Scientist: The target is the sulfurtransferase TusA: MSDGFVPKSFHYDLKGLKCPLPALKTGKRLAELAPGSLLTVETTDPLAVIDIPHLCQQDGHRLIESEKTESGHRFVIARS

The starting binder is this nanobody, with residues numbered sequentially along each chain: QLQLQESGPGLVKPSETLSLTCTVSGGSSSKNIIVWGWIRQPPGKGLEWIGHIINNVFPDYNPSLENRVTISVDTSKNQFSLKLSSVTAADTAVYYCARARISPRTHGTSVVRGQGTLVTVSS

In silico complex, binder last:
């Protein structure tokens, strides 16, 4: 299969962490990935549903999905 | 069972727009991330990713082509399309449509590709 057609997909477990750490760590992790990569972030912090979308808007990343989970939220972000 | 079929003109004049449609039949929806897109293979060369659209909303294009490429989706017809503008002989290739399904939980990936259609750019 050709390079670039299937986005590379990564997972980042940030459950248990509280504001501001989920957003800061997500931003740092995304900066380490190649453009077009997908990062799935797991969170339990109730503020993550505000902080993660705000990070994506600020840094120009695309929030692909936000799904409520049993213990918090899961976000899928495409690195711009 | 998922099937993809490319259609469109096999001959395009230089400077014009190459336009292809992929018709999708079968398959089922899921909570996975769905990527629809286009790949090509010029004669004697390797496969080159053209672009894709993630979850029918977020396009991403090969930087070498991005100023000439548009991918769009018509969900009512189960179709998605490629338009490549200002073509030259270098755009002669076999064009394939494809779908990738990515699990955000497990990162499992599956890819289905059409049979391909030759497009020749020539006067």

Colleague: None of these binders has been made or tested, so every structure and outcome is a prediction.

Scientist: What does N55L/A100L do?

Colleague: Binder Asn55 only grazes target Ile64 and Glu65, and binder Ala100 grazes target Phe5 and Val6. Predicted binding is far weaker, with no reliable placement of the binder. Leucine may be too large at one of these sites, but there are no contacts to check.

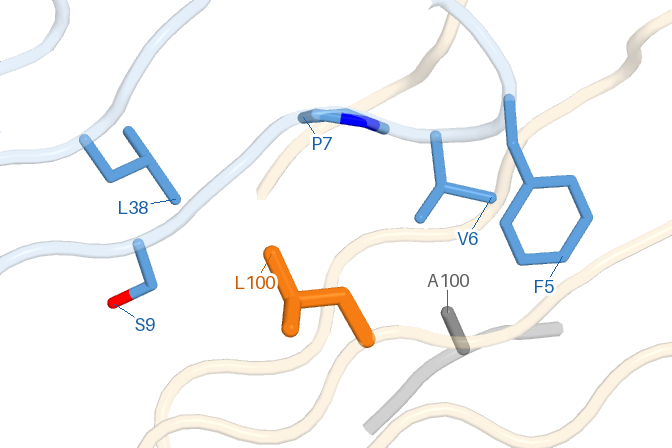
A100L near target Phe5, Val6 and Pro7, with the old side chain gray, the new one orange and target residues blue. In every panel, a dashed line is a polar contact in that particular model; a bond that most other predictions lack is treated as absent in the text.

Scientist: Back on the starting sequence, what about H52R/D60E?

Colleague: Binder His52 hydrogen-bonds to the backbone of target Phe5 and rests against Phe5 and Pro7, while binder Asp60 skims target Gly36 and Arg62. The design ranks about level, so neither edit is kept. Arg52 preserves the histidine's contacts and adds a bond to the target's Gly4 backbone, while Glu60 stays peripheral. Small packing gains and losses elsewhere may cancel out.

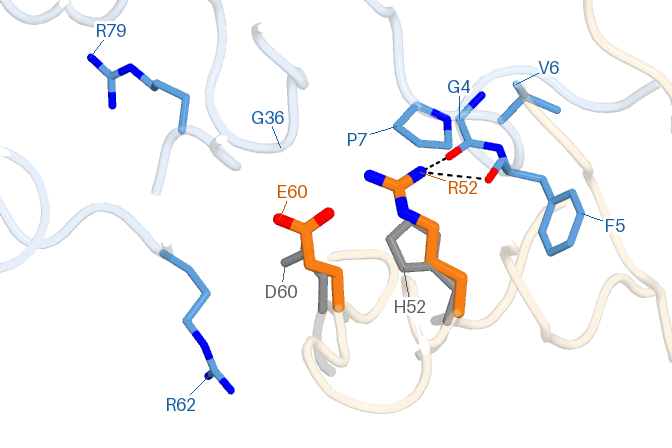
H52R/D60E with target Gly4, Phe5, Pro7, Gly36 and Arg62.

Scientist: And V35G/A100G?

Colleague: Binder Val35 lies against target Pro7, and Ala100 sits just within reach of target Phe5 and Val6. This design ranks far lower, and its bound arrangement is uncertain. The glycines remove nonpolar surface and loosen the backbone, either of which could hurt.

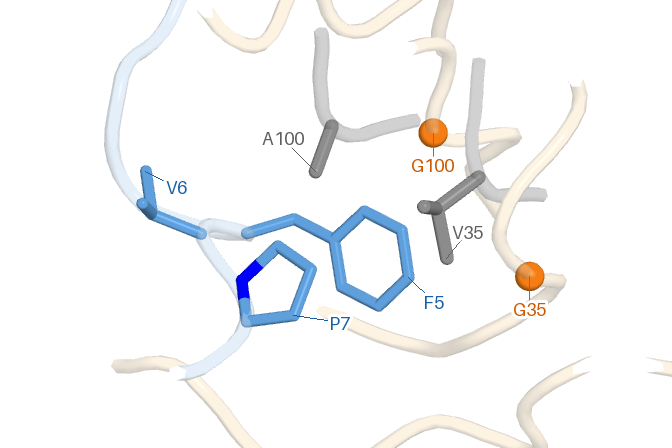
V35G/A100G with target Phe5, Val6 and Pro7.

Scientist: How does G37W/A100M fare?

Colleague: Binder Gly37 and Ala100 both brush target Phe5, and the alanine also brushes Val6. By the model, the design is much less likely to bind. No convincing complex emerges, perhaps because the larger side chains fill space that target Phe5 needs.

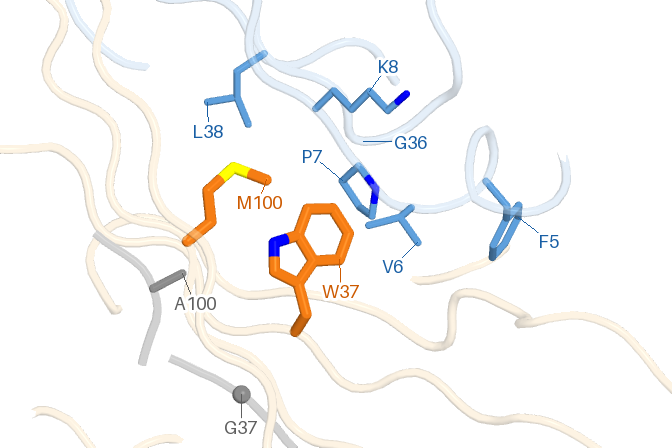
G37W/A100M around target Phe5, Val6 and Pro7.

Scientist: What happens with V35Y/H52W?

Colleague: Binder Val35 and His52 share target Pro7, and the histidine also holds target Phe5 through packing and a bond to its backbone. The design comes out far behind, without a dependable predicted structure. Two large rings might crowd this stretch of the target, though either alone could be responsible.

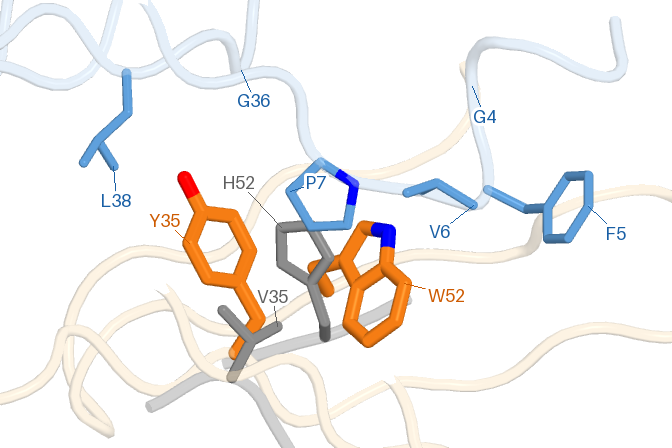
V35Y/H52W beside target Gly4, Phe5 and Pro7.

Scientist: What about P104K/H107T?

Colleague: In the binder's CDR3 loop, Pro104 makes a backbone hydrogen bond to target Thr40. His107 bonds to target Ser9 and lies along Ser9, Phe10 and His11. Predicted binding is essentially unchanged, and the start remains the running best. Lys104 forms salt bridges with target Glu65 and Glu67, and its backbone bonds to target His11, but Thr107 hardly reaches its strand. A gain at one position may offset a loss at the other.

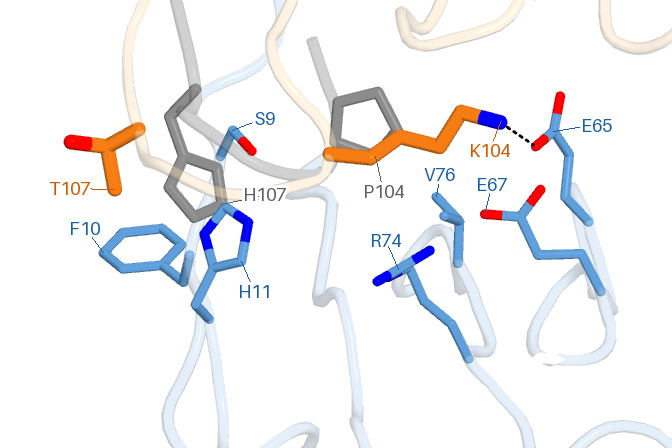
P104K/H107T with target Ser9, His11, Glu65 and Glu67.

Scientist: And I102T/P104A?

Colleague: Binder Ile102 covers target Val6 and Pro7, and Pro104 has its backbone bond to target Thr40. The design ranks far lower, and the model cannot place it reliably. Threonine offers less nonpolar surface, and losing proline may slacken the loop, but the two effects cannot be separated.

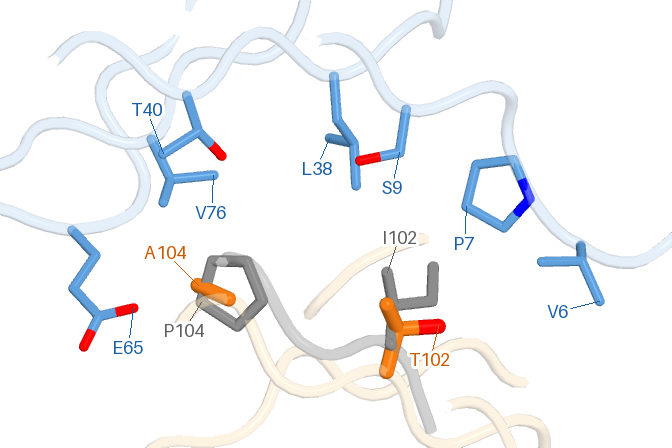
I102T/P104A with target Val6, Pro7 and Thr40.

Scientist: What comes of I102P/V111M?

Colleague: Binder Ile102 again starts against target Val6 and Pro7, while Val111 meets target Met1. Predicted binding is much weaker, with no trustworthy complex. Both designs that replace Ile102 fare badly, which suggests it matters, although each carries another edit.

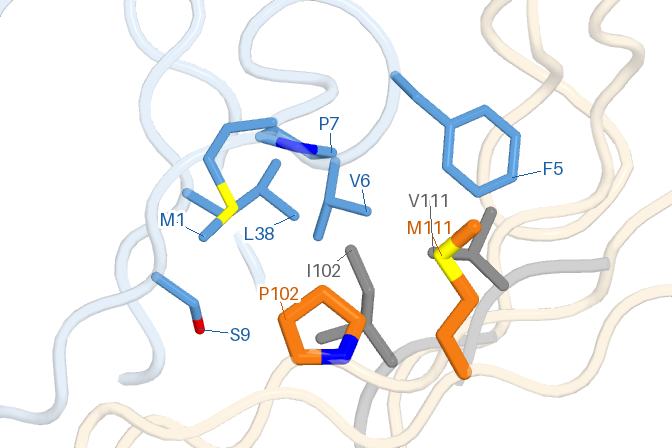
I102P/V111M with target Met1, Val6 and Pro7.

Scientist: How about I54V/R105L?

Colleague: Binder Ile54 touches target Ile64, and binder Arg105 presses against target Arg74, putting two positive charges together. The design comes out ahead in the prediction and becomes the running best. Val54 contacts target Leu38 and Ile64, and Leu105 lies against target His11 and Glu42. Binder Asn55 and Val57 also settle onto target Ile64, with Val57 gaining a backbone bond to target Arg62. Relief of charge repulsion and a better seated CDR2 loop are both plausible reasons.

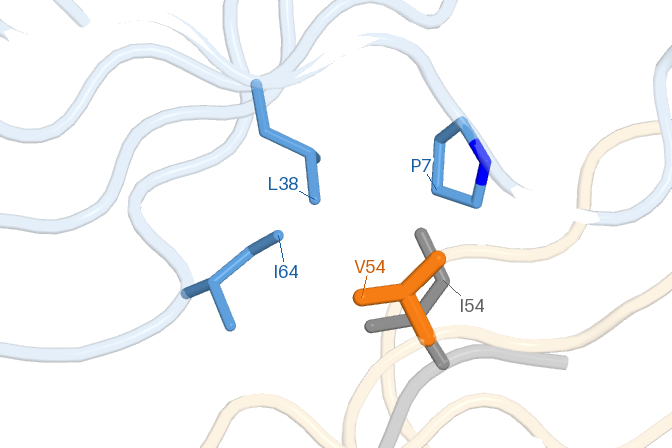
I54V with target Pro7, Leu38 and Ile64.

Scientist: Building on that, what does A100Y/L105I do?

Colleague: Binder Ala100 now nestles against target Phe5, and Leu105 against target His11 and Glu42. This design ranks lower. Ile105 keeps the same partners, while Tyr100 reaches target Asp3 and Val6. Binder Trp49 loses its backbone bond to target Ser2, and binder His52 its bond to target Phe5, so the tyrosine may displace the target's N-terminal segment.

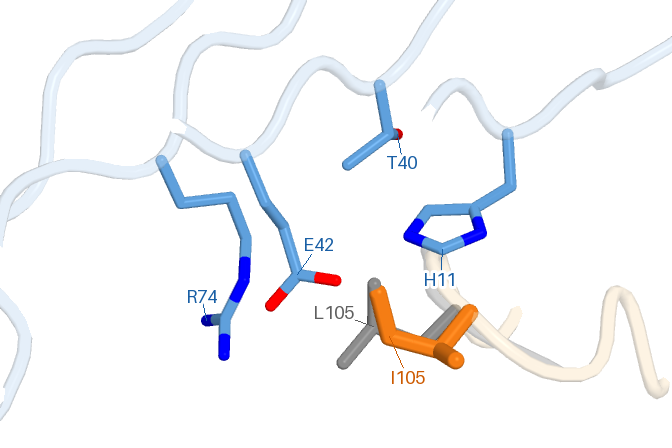
L105I with target His11, Thr40, Glu42 and Arg74.

Scientist: And G37K/A100Y?

Colleague: Both binder residues adjoin target Phe5, Gly37 loosely and Ala100 closely. Predicted binding is far weaker than for the running best. Lys37 bonds to the Phe5 backbone and Tyr100 touches target Val6, but the binder's Trp49 and His52 bonds vanish again, as does its Ala98 contact with Phe5. Added bulk here seems to disrupt more than it supplies.

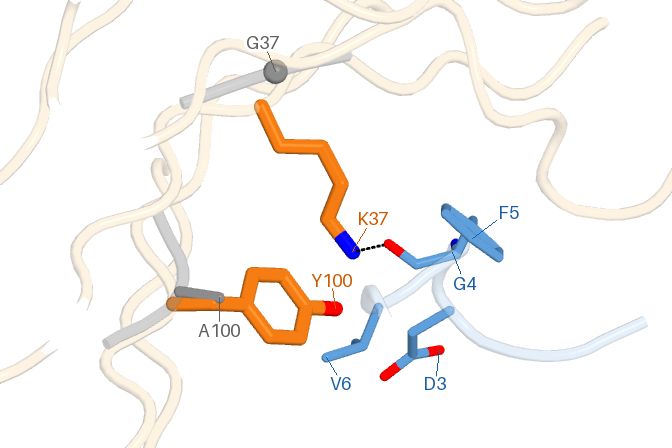
G37K/A100Y with target Asp3, Gly4, Phe5 and Val6.

Scientist: Where does D60T/A100G land?

Colleague: Binder Asp60 skims target Gly36, and Ala100 supports target Phe5. The design falls behind in the prediction. Thr60 has no lasting contact, and Gly100 only grazes target Phe5 and Val6. Binder Val35 and Val111 pick up Phe5, but Val111 leaves target Met1 and Trp49 loses its bond to target Ser2. Alanine's methyl group may help position this segment.

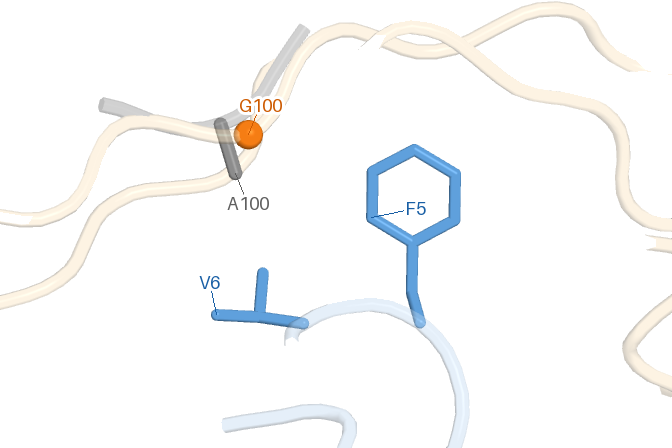
A100G beside target Phe5 and Val6.

Scientist: What about V54W/H107Y?

Colleague: Binder Val54 sits against target Leu38 and Ile64. His107 hydrogen-bonds to target Ser9 and runs along Ser9 through His11. By the model, this design is far less likely to bind, and no clear bound structure emerges. The larger rings may not fit against the target's strands, with valine to tryptophan the bigger jump.

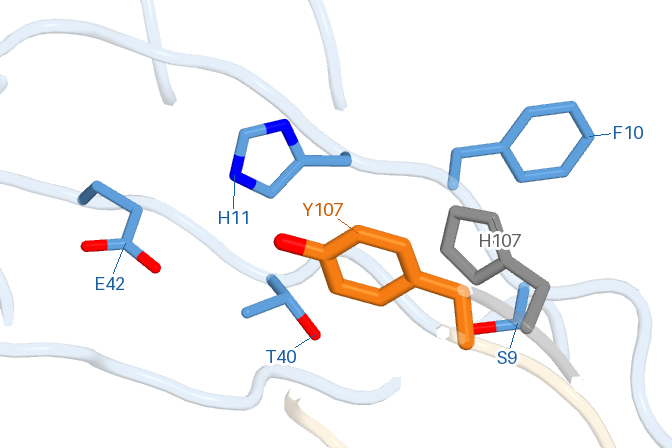
H107Y with target Ser9, Phe10 and His11.

Scientist: How does F58Y/H107L do?

Colleague: Binder Phe58 lies across target Gly36, Arg62, Ile64 and Ala78, and His107 has those same bonds to target Ser9. Predicted binding is stronger, making this the running best. Tyr58 keeps all of the ring's partners except Gly36, and Leu107 rests on target Ser9 and Phe10 without hydrogen bonds. The histidine's bonds therefore look dispensable, but the contacts do not explain the gain.

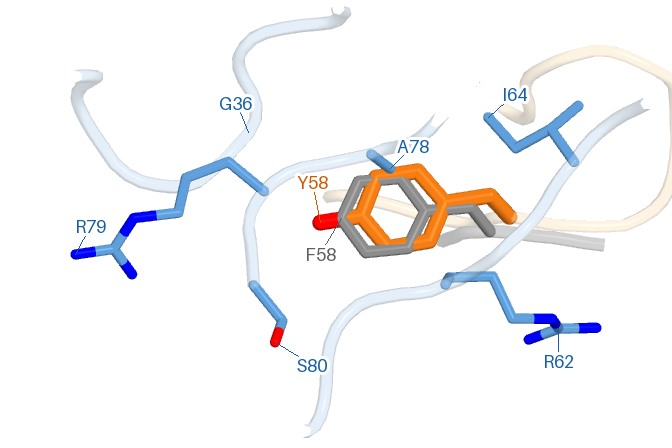
F58Y with target Gly36, Arg62, Ile64 and Ala78.

Scientist: From there, what about I33V/A100V?

Colleague: Binder Ile33 spans target Leu38 and Val76, while Ala100 is back to brushing target Phe5 and Val6. The design ranks lower. Val33 no longer reaches Leu38, and although Val100 sits closer to Phe5 and Val6, binder Val111 loses target Met1 and binder Asn55 loses a hydrogen bond to target Glu65. Shorter reach at 33 or crowding at 100 could be the cause.

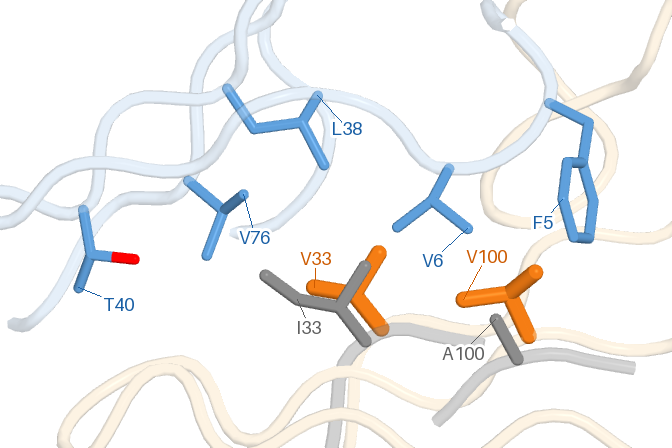
I33V/A100V with target Phe5, Val6, Leu38 and Val76.

Scientist: And I33Y/Y58V?

Colleague: Binder Ile33 contacts target Leu38 and Val76, and Tyr58 covers target Arg62, Ile64 and Ala78. The prediction puts this design far behind, with no credible placement. Tyrosine may be too bulky at 33, and valine too small to replace the ring at 58.

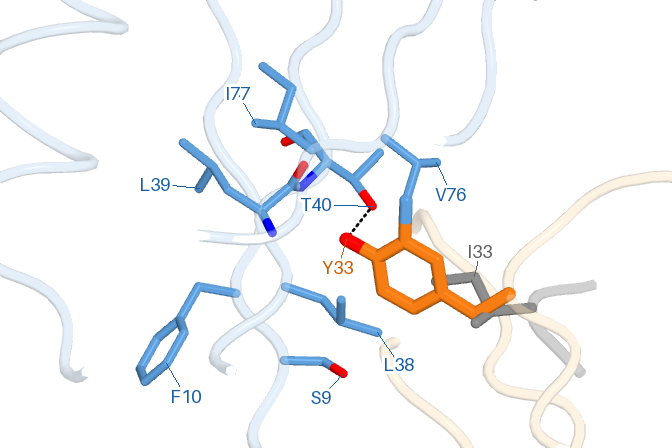
I33Y with target Leu38, Thr40 and Val76.

Scientist: What does Y58A/V111W give?

Colleague: Binder Tyr58 starts on that same patch, and Val111 on target Met1. Predicted binding is weaker. Ala58 retains only target Arg62, Trp111 finds no partner beyond Met1, and binder Asn55 loses its bond to target Glu65. Uncovering target Ile64 and Ala78 is a likely cost, though the tryptophan may contribute.

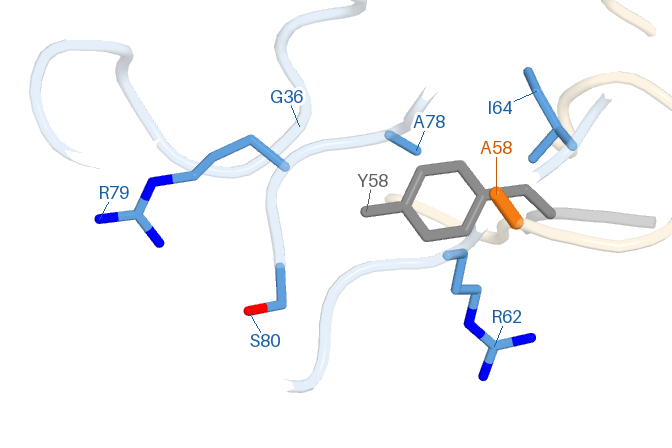
Y58A with target Arg62, Ile64 and Ala78.

Scientist: How about W36L/P104K?

Colleague: Binder Trp36 has only faint contact with target Phe5, while Pro104 rests on target Thr40 and makes a backbone bond to it. The design ranks higher and becomes the running best. Leu36 remains marginal, but Lys104 forms salt bridges with target Glu65 and Glu67 and lies against Val76. Binder Val35 gains target Phe5, and Ile102 gains target Ser9. In exchange, binder Lys31 loses its salt bridge to Glu67, and Leu105 leaves target Glu42 and Arg74. Pairing lysine with the acidic patch probably helps, but P104K only broke even alongside H107T, and W36L may share the credit.

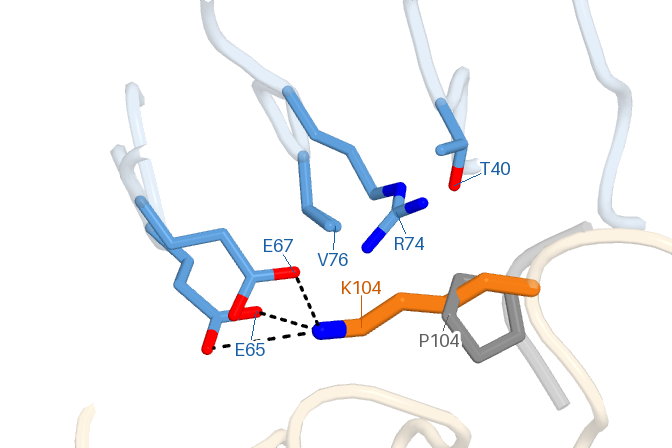
P104K with target Thr40, Glu65, Glu67 and Val76.

Scientist: Which design is best overall?

Colleague: The one carrying W36L/I54V/F58Y/P104K/R105L/H107L, which ranks far above the start and has a confidently predicted interface: QLQLQESGPGLVKPSETLSLTCTVSGGSSSKNIIVLGWIRQPPGKGLEWIGHIVNNVYPDYNPSLENRVTISVDTSKNQFSLKLSSVTAADTAVYYCARARISKLTLGTSVVRGQGTLVTVSS

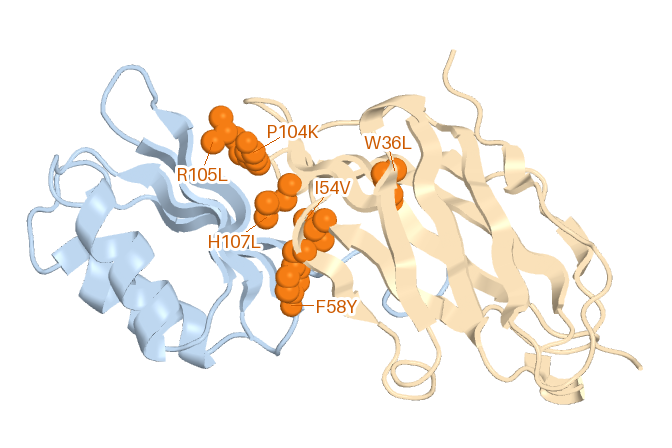
The whole final complex, with the target pale blue, the binder pale orange and side chains that differ from the start as orange spheres.

Scientist: So what does this target want from a binder?

Colleague: The predictions favor a close fit around the target's N-terminal segment, especially Phe5 and Pro7. Binder Val35, Ile39, Ala98 and Ile102 supply nonpolar surface, while Trp49 and His52 add hydrogen bonds. Alanine looks safest at binder position 100, since every design with something larger or smaller there ranks lower.

On the target's strands, they favor medium aliphatic side chains at binder positions 33 and 54, facing target Leu38, Ile64 and Val76, and an aromatic ring at 58 over target Arg62, Ile64 and Ala78. In CDR3, they favor lysine at 104 beside target Glu65 and Glu67, with leucines at 105 and 107 along target Ser9 through His11.

They disfavor a positive charge at binder position 105 next to target Arg74, bulk at 37, large rings at 33, 35 or 54, tryptophan at 52, and stripping nonpolar surface from 35, 58 or 102. Because the edits all come in pairs, each preference at a single position remains an inference.